User: The target is a histidine kinase/HSP90-like ATPase domain-containing protein from Streptomycetaceae.
Target sequence: MIEQPPPVQPLGATWARWSVDVQQEDGVTRLRGYVRRKLTEWEYPEDAEQAFVVCLLVTELVGNALRHGKPILDMVDLLIWSSGGTVAVIVSDASPVGPTLTEAGDTDESGRGLALTVASSTACGWCRNRSGKSIWATVGPEPLTQAEHRLGDLTAARAS
Starting binder sequence: LKEFVKELMKEAKDSDNIVEEDEDFPINFDETFDYVKENIPGLDEEDVREAVWVARFAAGALIQSGKLTKDEAKDKVKEWVKKLKKYVEENQ

Modelled complex:
């Protein structure tokens, strides 16, 4: 997984954010339920492949953070946003230690979950920050960033 | 730090373990991190980070359950930081 910040959340994107203490075994399952409900509110059909993939990514990334997060805290932050048919999933925890991919046959469930994330997402990456780290993935077409909009404006102005 | 975590989670005990944050959530991570570091300079960054994670979660849980208003939240966190400072000084 490449060390790269997530795409900048576009202005006007719909979003939802949760902080989760998942010491209870059903915490990930309940969180996935909240995510599915938000996707429906955002008019992604419940049976759409994109909604299924987003929920899979939430499960894998949140589960990874819980298994390899801070020993004292079983807390994660989940941010999802949607713009232009793209959904971004950003999972953060208190550990600054970056993710490690594992190969097939490895018993490390976190490495397998990250490999599934790479295979299932349009783009993915991770970044270190003051709060620890974030691991992120996108599903759907790649949105224009603010930098790409600004660059396009500059290019048009120069051409004129 | 372990006893600080237990105390804050006890205050949020009857709250949902999933806290939804909205646009107006009052406790900024970076601001609170700086505040803890300034007020308790003996804590290492790992302990400061963990304290801020717990404080943000506990405040959010209390807000969501109606036990704390958003206007009261920053003062509540400052109160918790004072308790942590006292605990650290008495045990270190």
């Amino acid at each position: 997984m490449i060390e790269q910040p997530p795409p900048v959340q576009p202005l006007g994107a719909t979003w939802a954010r949760w902080s989760v203490d998942v010491q209870q075994e059903d915490g990930v399952t309940r969180l996935r339920g909240y995510v599915r409900r938000k996707l429906t509110e955002w008019e992604y059909p419940e049976d759409a492949e994109q909604a299924f993939v987003v929920c899979l990514l939430v499960t894998e990334l949140v589960g990874n953070a819980l298994r390899h997060g801070k020993p004292i805290l079983d807390m994660v932050d989940l941010l999802i946003w949607s713009s232009g048919g793209t959904v971004a999933v950003i999972v953060s925890d208190a550990s600054p230690v970056g993710p490690t991919l594992t190969e097939a046959g490895d018993t490390d469930e976190s490495g397998r979950g990250l490999a599934l994330t790479v295979a299932s997402s349009t783009a993915c990456g991770w970044c270190r920050n003051r709060s620890g780290k974030s691991i992120w993935a996108t599903v759907g077409p790649e949105p224009l960033t603010q930098a790409e909009h600004r660059l396009g404006d500059l290019t048009a102005a120069r051409a004129s | 730090l372990k006893e600080f975590v237990k105390e804050l989670m006890k205050e949020a005990k009857d709250s949902d373990n999933i806290v939804e944050e909205d646009e107006d959530f009052p406790i900024n991570f970076d601001e609170t991190f700086d505040y803890v570091k300034e007020n308790i300079p003996g804590l290492d960054e790992e302990d400061v980070r963990e304290a801020v994670w717990v404080a943000r979660f506990a405040a959010g849980a209390l807000i969501q359950s109606g036990k704390l208003t958003k206007d009261e939240a920053k003062d509540k966190v400052k109160e918790w930081v004072k308790k942590l400072k006292k605990y650290v000084e008495e045990n270190q």
Structures here are modelled, and each verdict comes from scoring the predicted interface, not from measuring affinity. I'm tempted to drop Glu50Tyr/Trp53Tyr, two mutations on the binder's third helix, from the panel. Would that mean missing a better binder?

Model: No, it is predicted to bind about as well as the starting design, which stays the template. The binder's Trp53 lies against target residues from Leu73 to Asp77 and Ser92 to Ala94, and its side chain hydrogen-bonds to the backbone of Ser131. Tyr53 covers less but keeps that bond and adds one to the backbone of Asp93. Tyr50 trades Glu50's contact with Ile72 for Lys70 and Ala94. Tyrosine is probably tolerated at 53 because it is still aromatic and can still hydrogen-bond.

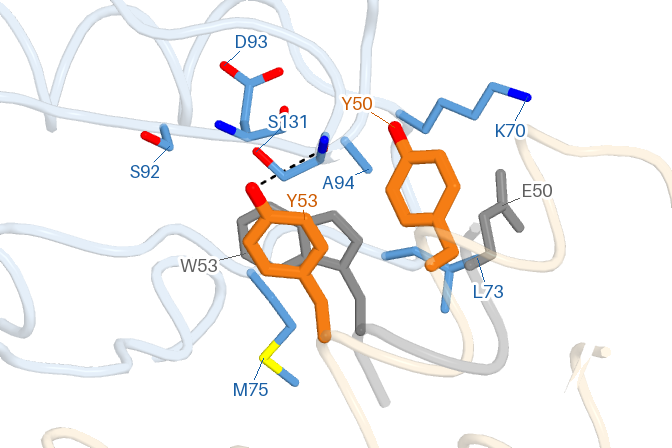
Glu50Tyr and Trp53Tyr beside target residues Lys70, Leu73, Met75, Ser92, Asp93, Ala94 and Ser131, with the old side chains gray, the new ones orange and the target blue. In every panel, a dashed line is a polar contact in that particular model; the text follows the consensus of the predictions, so the two can differ.

User: Characterise the effect of Phe33Tyr/Phe57Arg on binding to the target. Position 33 is on the second helix and 57 on the third.

Model: Unfavourable: predicted binding suffers, and the template stands. Tyr33 keeps Phe33's contact with the target's Arg130. Phe57 covers Ser19, Val20, Asp21 and Met75, whereas Arg57 reaches only Met75. Losing a nonpolar ring there is the likelier cause, though the pair was not separated.

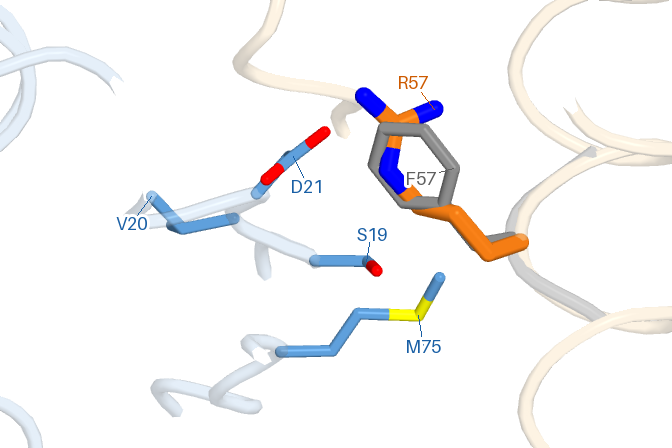
Phe57Arg beside target residues Ser19, Val20, Asp21 and Met75.

User: How does Asp16Ser, in the loop before the binder's strand, alter the way the binder recognises the target?

Model: Recognition is essentially unchanged in the prediction, so the template keeps Asp16. Asp16 forms a salt bridge with the target's Arg30. Ser16 gives up the charge but still hydrogen-bonds to Arg30, which may be enough to hold binding level.

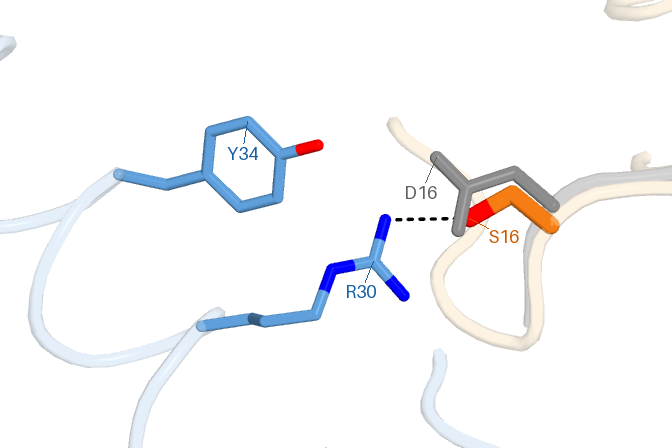
Asp16Ser beside target residues Arg30 and Tyr34.

User: Could you describe how the Val19Asp variant fares against the template? Val19 is in the binder's strand.

Model: It fares far worse in the prediction and is not carried forward. Val19 pairs backbone to backbone with the target's Ser19; Asp19 pairs with Arg17 instead. Nearby, the binder's Asn17 loses its hydrogen bonds to Asp21 and Arg30. Binder Arg56 gains a salt bridge with Asp77, but that does not compensate. A charged side chain probably suits this strand position poorly, and the pairing shifts with it.

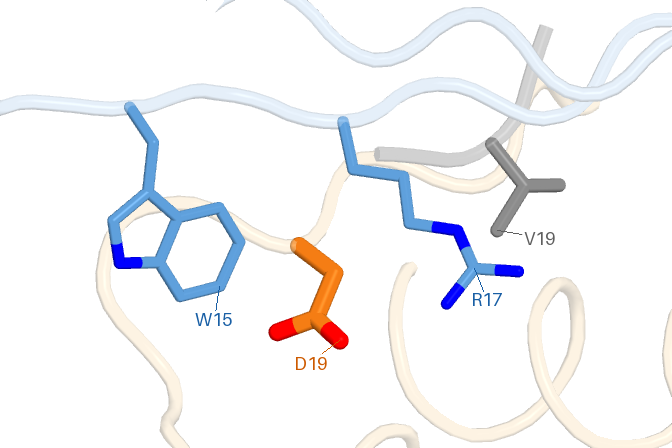
Val19Asp beside target residues Trp15 and Arg17, with the old binder laid onto the new pose.

User: What consequence does Asp30Glu/Glu50Arg have for binding? One mutation is on the second helix, the other on the third.

Model: None of note: predicted binding is about the same, and the template stays. Glu30 keeps the salt bridge with the target's Arg130 but loses the hydrogen bond from the binder's backbone to that residue. Arg50 rests against Ile72 and Leu73, just as Glu50 does. The preserved acid at 30 and the preserved contacts at 50 fit a level result.

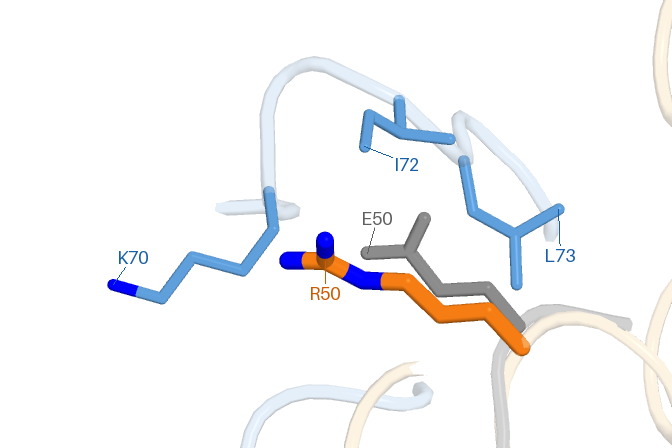
Glu50Arg beside target residues Lys70, Ile72 and Leu73.

User: I'm tempted to drop Val19Glu/Glu21Gln, at the binder's strand and the loop just after it. Would that mean missing a better binder?

Model: No, drop it; binding is predicted to decline. Glu19 retains the backbone pairing with the target's Ser19. Gln21 retains Glu21's contacts with Arg17 and Ser19 while removing a negative charge close to the target's Asp77. The listed contacts therefore don't explain the loss. An acid replacing nonpolar Val19 is a plausible culprit, but the two mutations were made together.

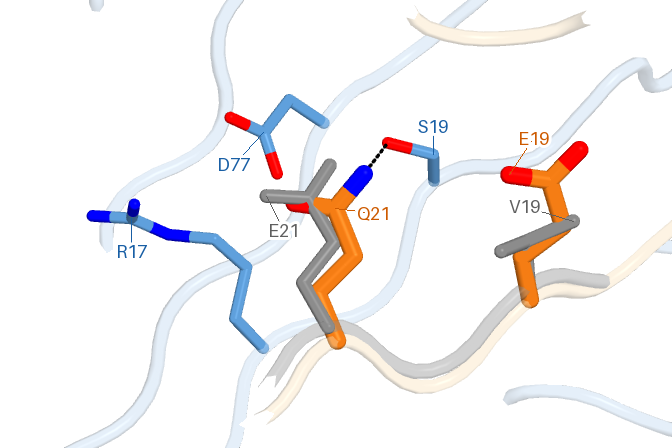
Val19Glu and Glu21Gln beside target residues Arg17, Ser19 and Asp77.

User: Characterise the effect of Phe29Tyr/Phe57Lys on binding to the target, with 29 on the second helix and 57 on the third.

Model: Unfavourable: predicted binding weakens, and both phenylalanines stay in the template. Tyr29 still touches the target's Arg130 and Ser131, and Lys57 still reaches Ser19, Val20, Asp21 and Met75. Contact alone, then, doesn't account for the drop. Swapping an aromatic ring for a charged chain at 57 may matter more, though the pairing leaves this open.

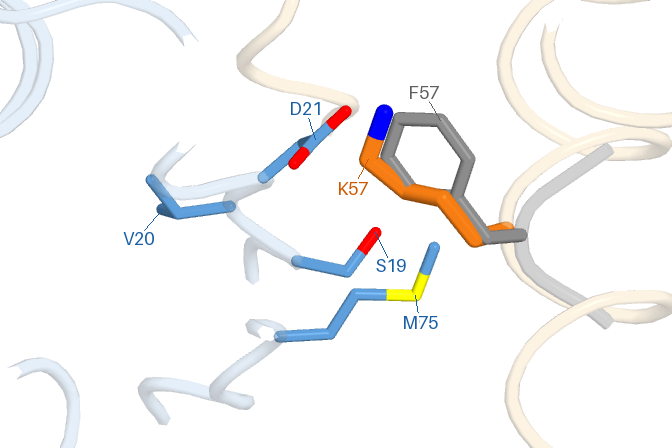
Phe57Lys beside target residues Ser19, Val20, Asp21 and Met75.

User: How does Glu21Ile alter the way the binder recognises the target?

Model: Recognition improves in the prediction, and Ile21 joins the template. The backbone pairing with the target's Arg17 survives. Glu21's side chain hydrogen-bonds to Ser19 but sits near the like-charged Asp77. Ile21 gives up that bond and rests against Arg17 and Ser19. Removing the acid and adding a nonpolar surface probably outweighs the lost bond.

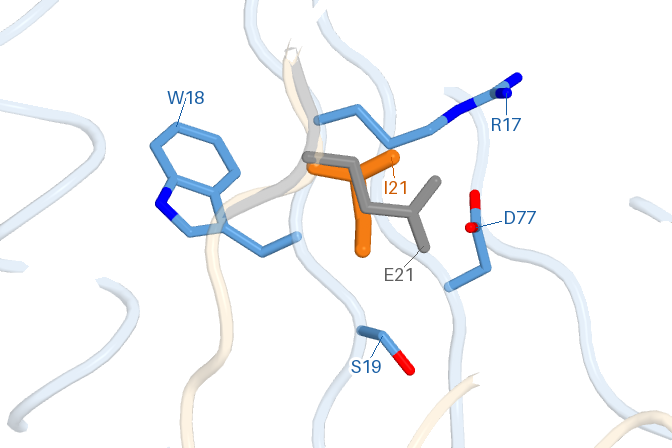
Glu21Ile beside target residues Arg17, Trp18, Ser19 and Asp77.

User: With Ile21 in place, how does the Leu1Met/Glu50His variant fare against the template? Position 1 is the binder's first residue, ahead of helix one.

Model: It fares better in the prediction, so Met1 and His50 both join the template. Leu1 has no steady contact with the target, while Met1 reaches Ile72. Glu50 forms a salt bridge with Lys70 and touches Leu73; His50 touches both without the salt bridge. The new nonpolar contact at Ile72 may help, but this trial cannot divide the credit.

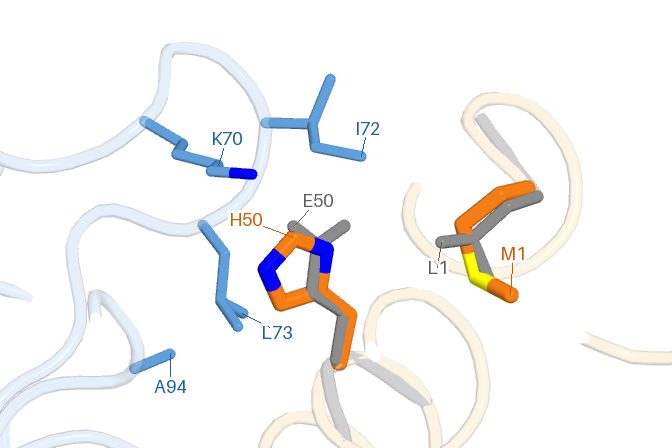
Leu1Met and Glu50His beside target residues Lys70, Ile72, Leu73 and Ala94.

User: What consequence does Trp53Leu, on the third helix, have for the binding of the binder to the target?

Model: Binding becomes much weaker in the prediction, and Trp53 stays. It spans Leu73, Met75, Val76, Asp77, Ser92, Asp93 and Ala94, and its side chain hydrogen-bonds to the backbone of Ser131. Leu53 keeps only Ala94. Leucine is smaller and cannot make that hydrogen bond, which likely explains the size of the loss.

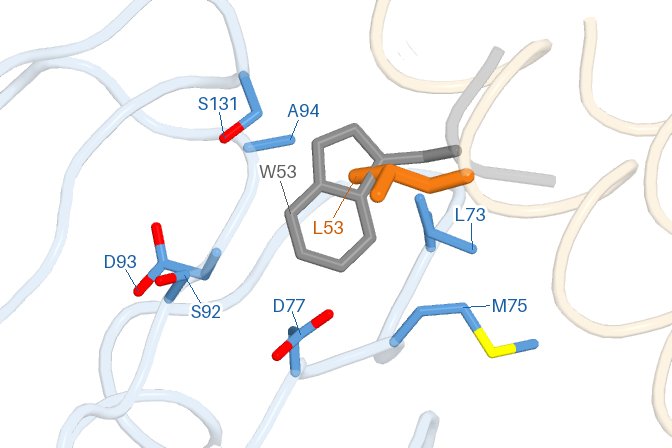
Trp53Leu beside target residues Leu73, Met75, Asp77, Ser92, Asp93, Ala94 and Ser131.

User: I'm tempted to drop Glu23Met/Phe57Val, in the loop after the strand and on the third helix. Would that mean missing a better binder?

Model: No, drop it; predicted binding falls sharply. Met23 keeps Glu23's contact with the target's Trp15. Val57 holds on to Met75 but loses Ser19, Val20 and Asp21, and the binder's Ile21 also loses Ser19. Valine is nonpolar but probably too small to fill Phe57's place, though Glu23Met could contribute.

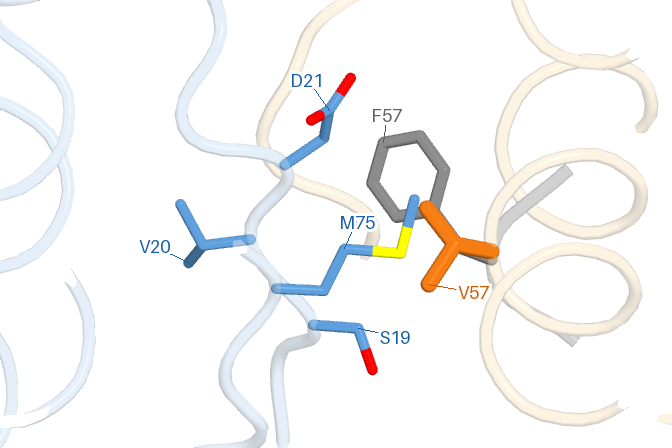
Phe57Val beside target residues Ser19, Val20, Asp21 and Met75.

User: Characterise the effect of Phe29Lys/His50Glu on binding to the target.

Model: Neutral: predicted binding is about unaltered, and the template keeps Phe29 and His50. Lys29 stays against Ser131 and gains a salt bridge with the target's Asp77. Glu50 exchanges His50's contact with Lys70 for one with Ile72 and keeps Leu73, while the binder's Trp53 loses Leu73. Gains and losses may roughly cancel.

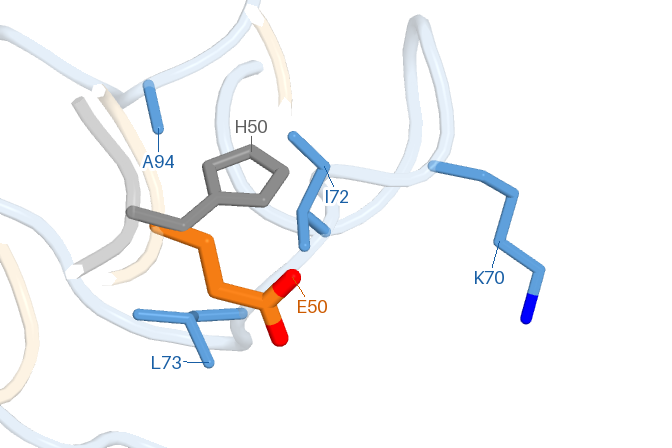
His50Glu beside target residues Lys70, Ile72, Leu73 and Ala94.

User: How does Glu23Asp/Glu46Gln alter the way the binder recognises the target? Position 46 is on the third helix.

Model: Recognition is about unchanged in the prediction, so neither mutation is adopted. Asp23 still touches the target's Trp15. Gln46 loses Glu46's salt bridge with Lys70, but its side chain hydrogen-bonds to the backbone of Ala94. That exchange of one polar contact for another may explain the level result.

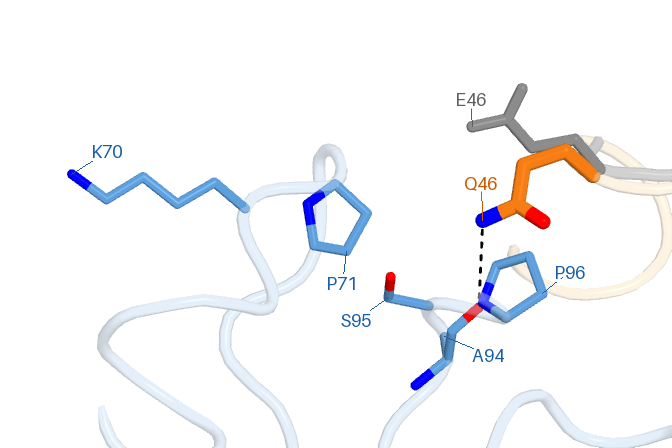
Glu46Gln beside target residues Lys70, Pro71, Ala94, Ser95 and Pro96.

User: How does the Phe33Gln/Val54Ile variant fare against the template, with 33 on the second helix and 54 on the third?

Model: It fares about equally in the prediction, and the template stands. Phe33 lies against the target's Arg130; Gln33 hydrogen-bonds to that residue instead, including its backbone. Ile54 keeps Val54's contact with Met75 and adds Leu73. Both positions retain a workable contact, which fits the outcome.

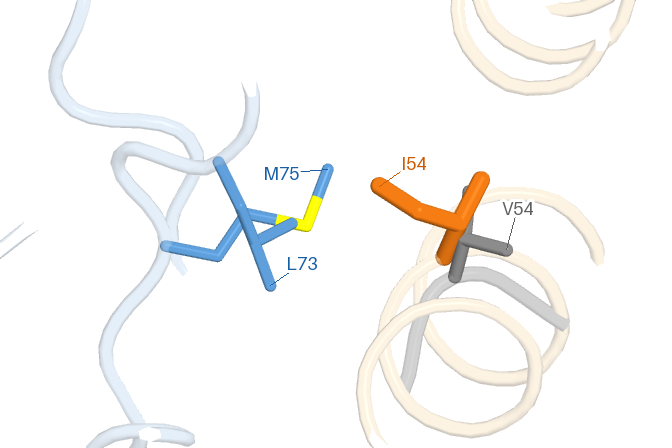
Val54Ile beside target residues Leu73 and Met75.

User: What consequence does His50Glu, on its own, have for the binding of the binder to the target?

Model: None of note: predicted binding is about the same, and His50 stays. Glu50 touches Ile72 where His50 touches Lys70 and Leu73. Position 50 seems undemanding. Since Met1 is still present here, it may account for much of the earlier gain made alongside Glu50His, but that is not settled.

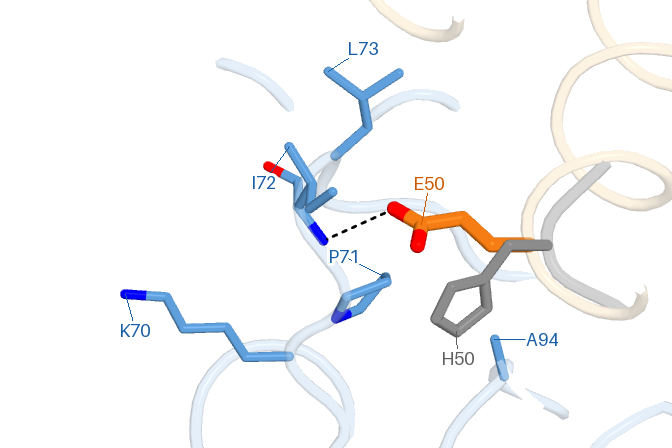
His50Glu beside target residues Lys70, Pro71, Ile72, Leu73 and Ala94.

User: Which design stands best overall, then?

Model: The template carrying Leu1Met, Glu21Ile and Glu50His, which is predicted to bind far better than the starting design.
Final binder sequence: MKEFVKELMKEAKDSDNIVEIDEDFPINFDETFDYVKENIPGLDEEDVRHAVWVARFAAGALIQSGKLTKDEAKDKVKEWVKKLKKYVEENQ

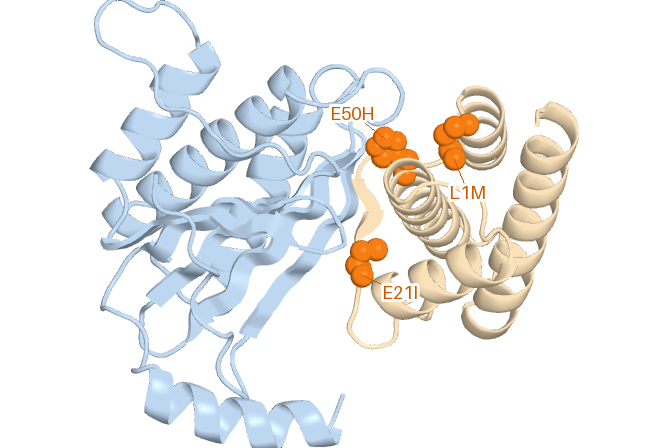
The whole final complex, with the target pale blue, the binder pale orange, and the side chains that differ from the start shown as orange spheres.

User: What does this target want from a binder?

Model: The predictions favor a large aromatic residue at 53: Trp is best supported, Tyr was tolerated alongside another mutation, and Leu fails badly. They also favor Phe at 57, over the target's Ser19, Val20, Asp21 and Met75. Arg, Lys and Val there all came with losses, though always with a second mutation.

In the strand, keep Val19 and avoid acids: Asp is clearly harmful alone, and Glu is suspect. At 21, nonpolar Ile is favored over Glu, which sits near the target's Asp77. Met1 offers a nonpolar contact with Ile72, with its share of the gain unproven.

Other positions look more forgiving. Position 50 accepts varied side chains, and Ser can replace Asp16 while still bonding to Arg30. Glu30, Gln46 and Ile54 were tolerated in pairs. Asn17, Ile18, Glu20 and Asp34 also contact the target, through hydrogen bonds, nonpolar contact or salt bridges, but were never varied, so keeping them is the cautious choice.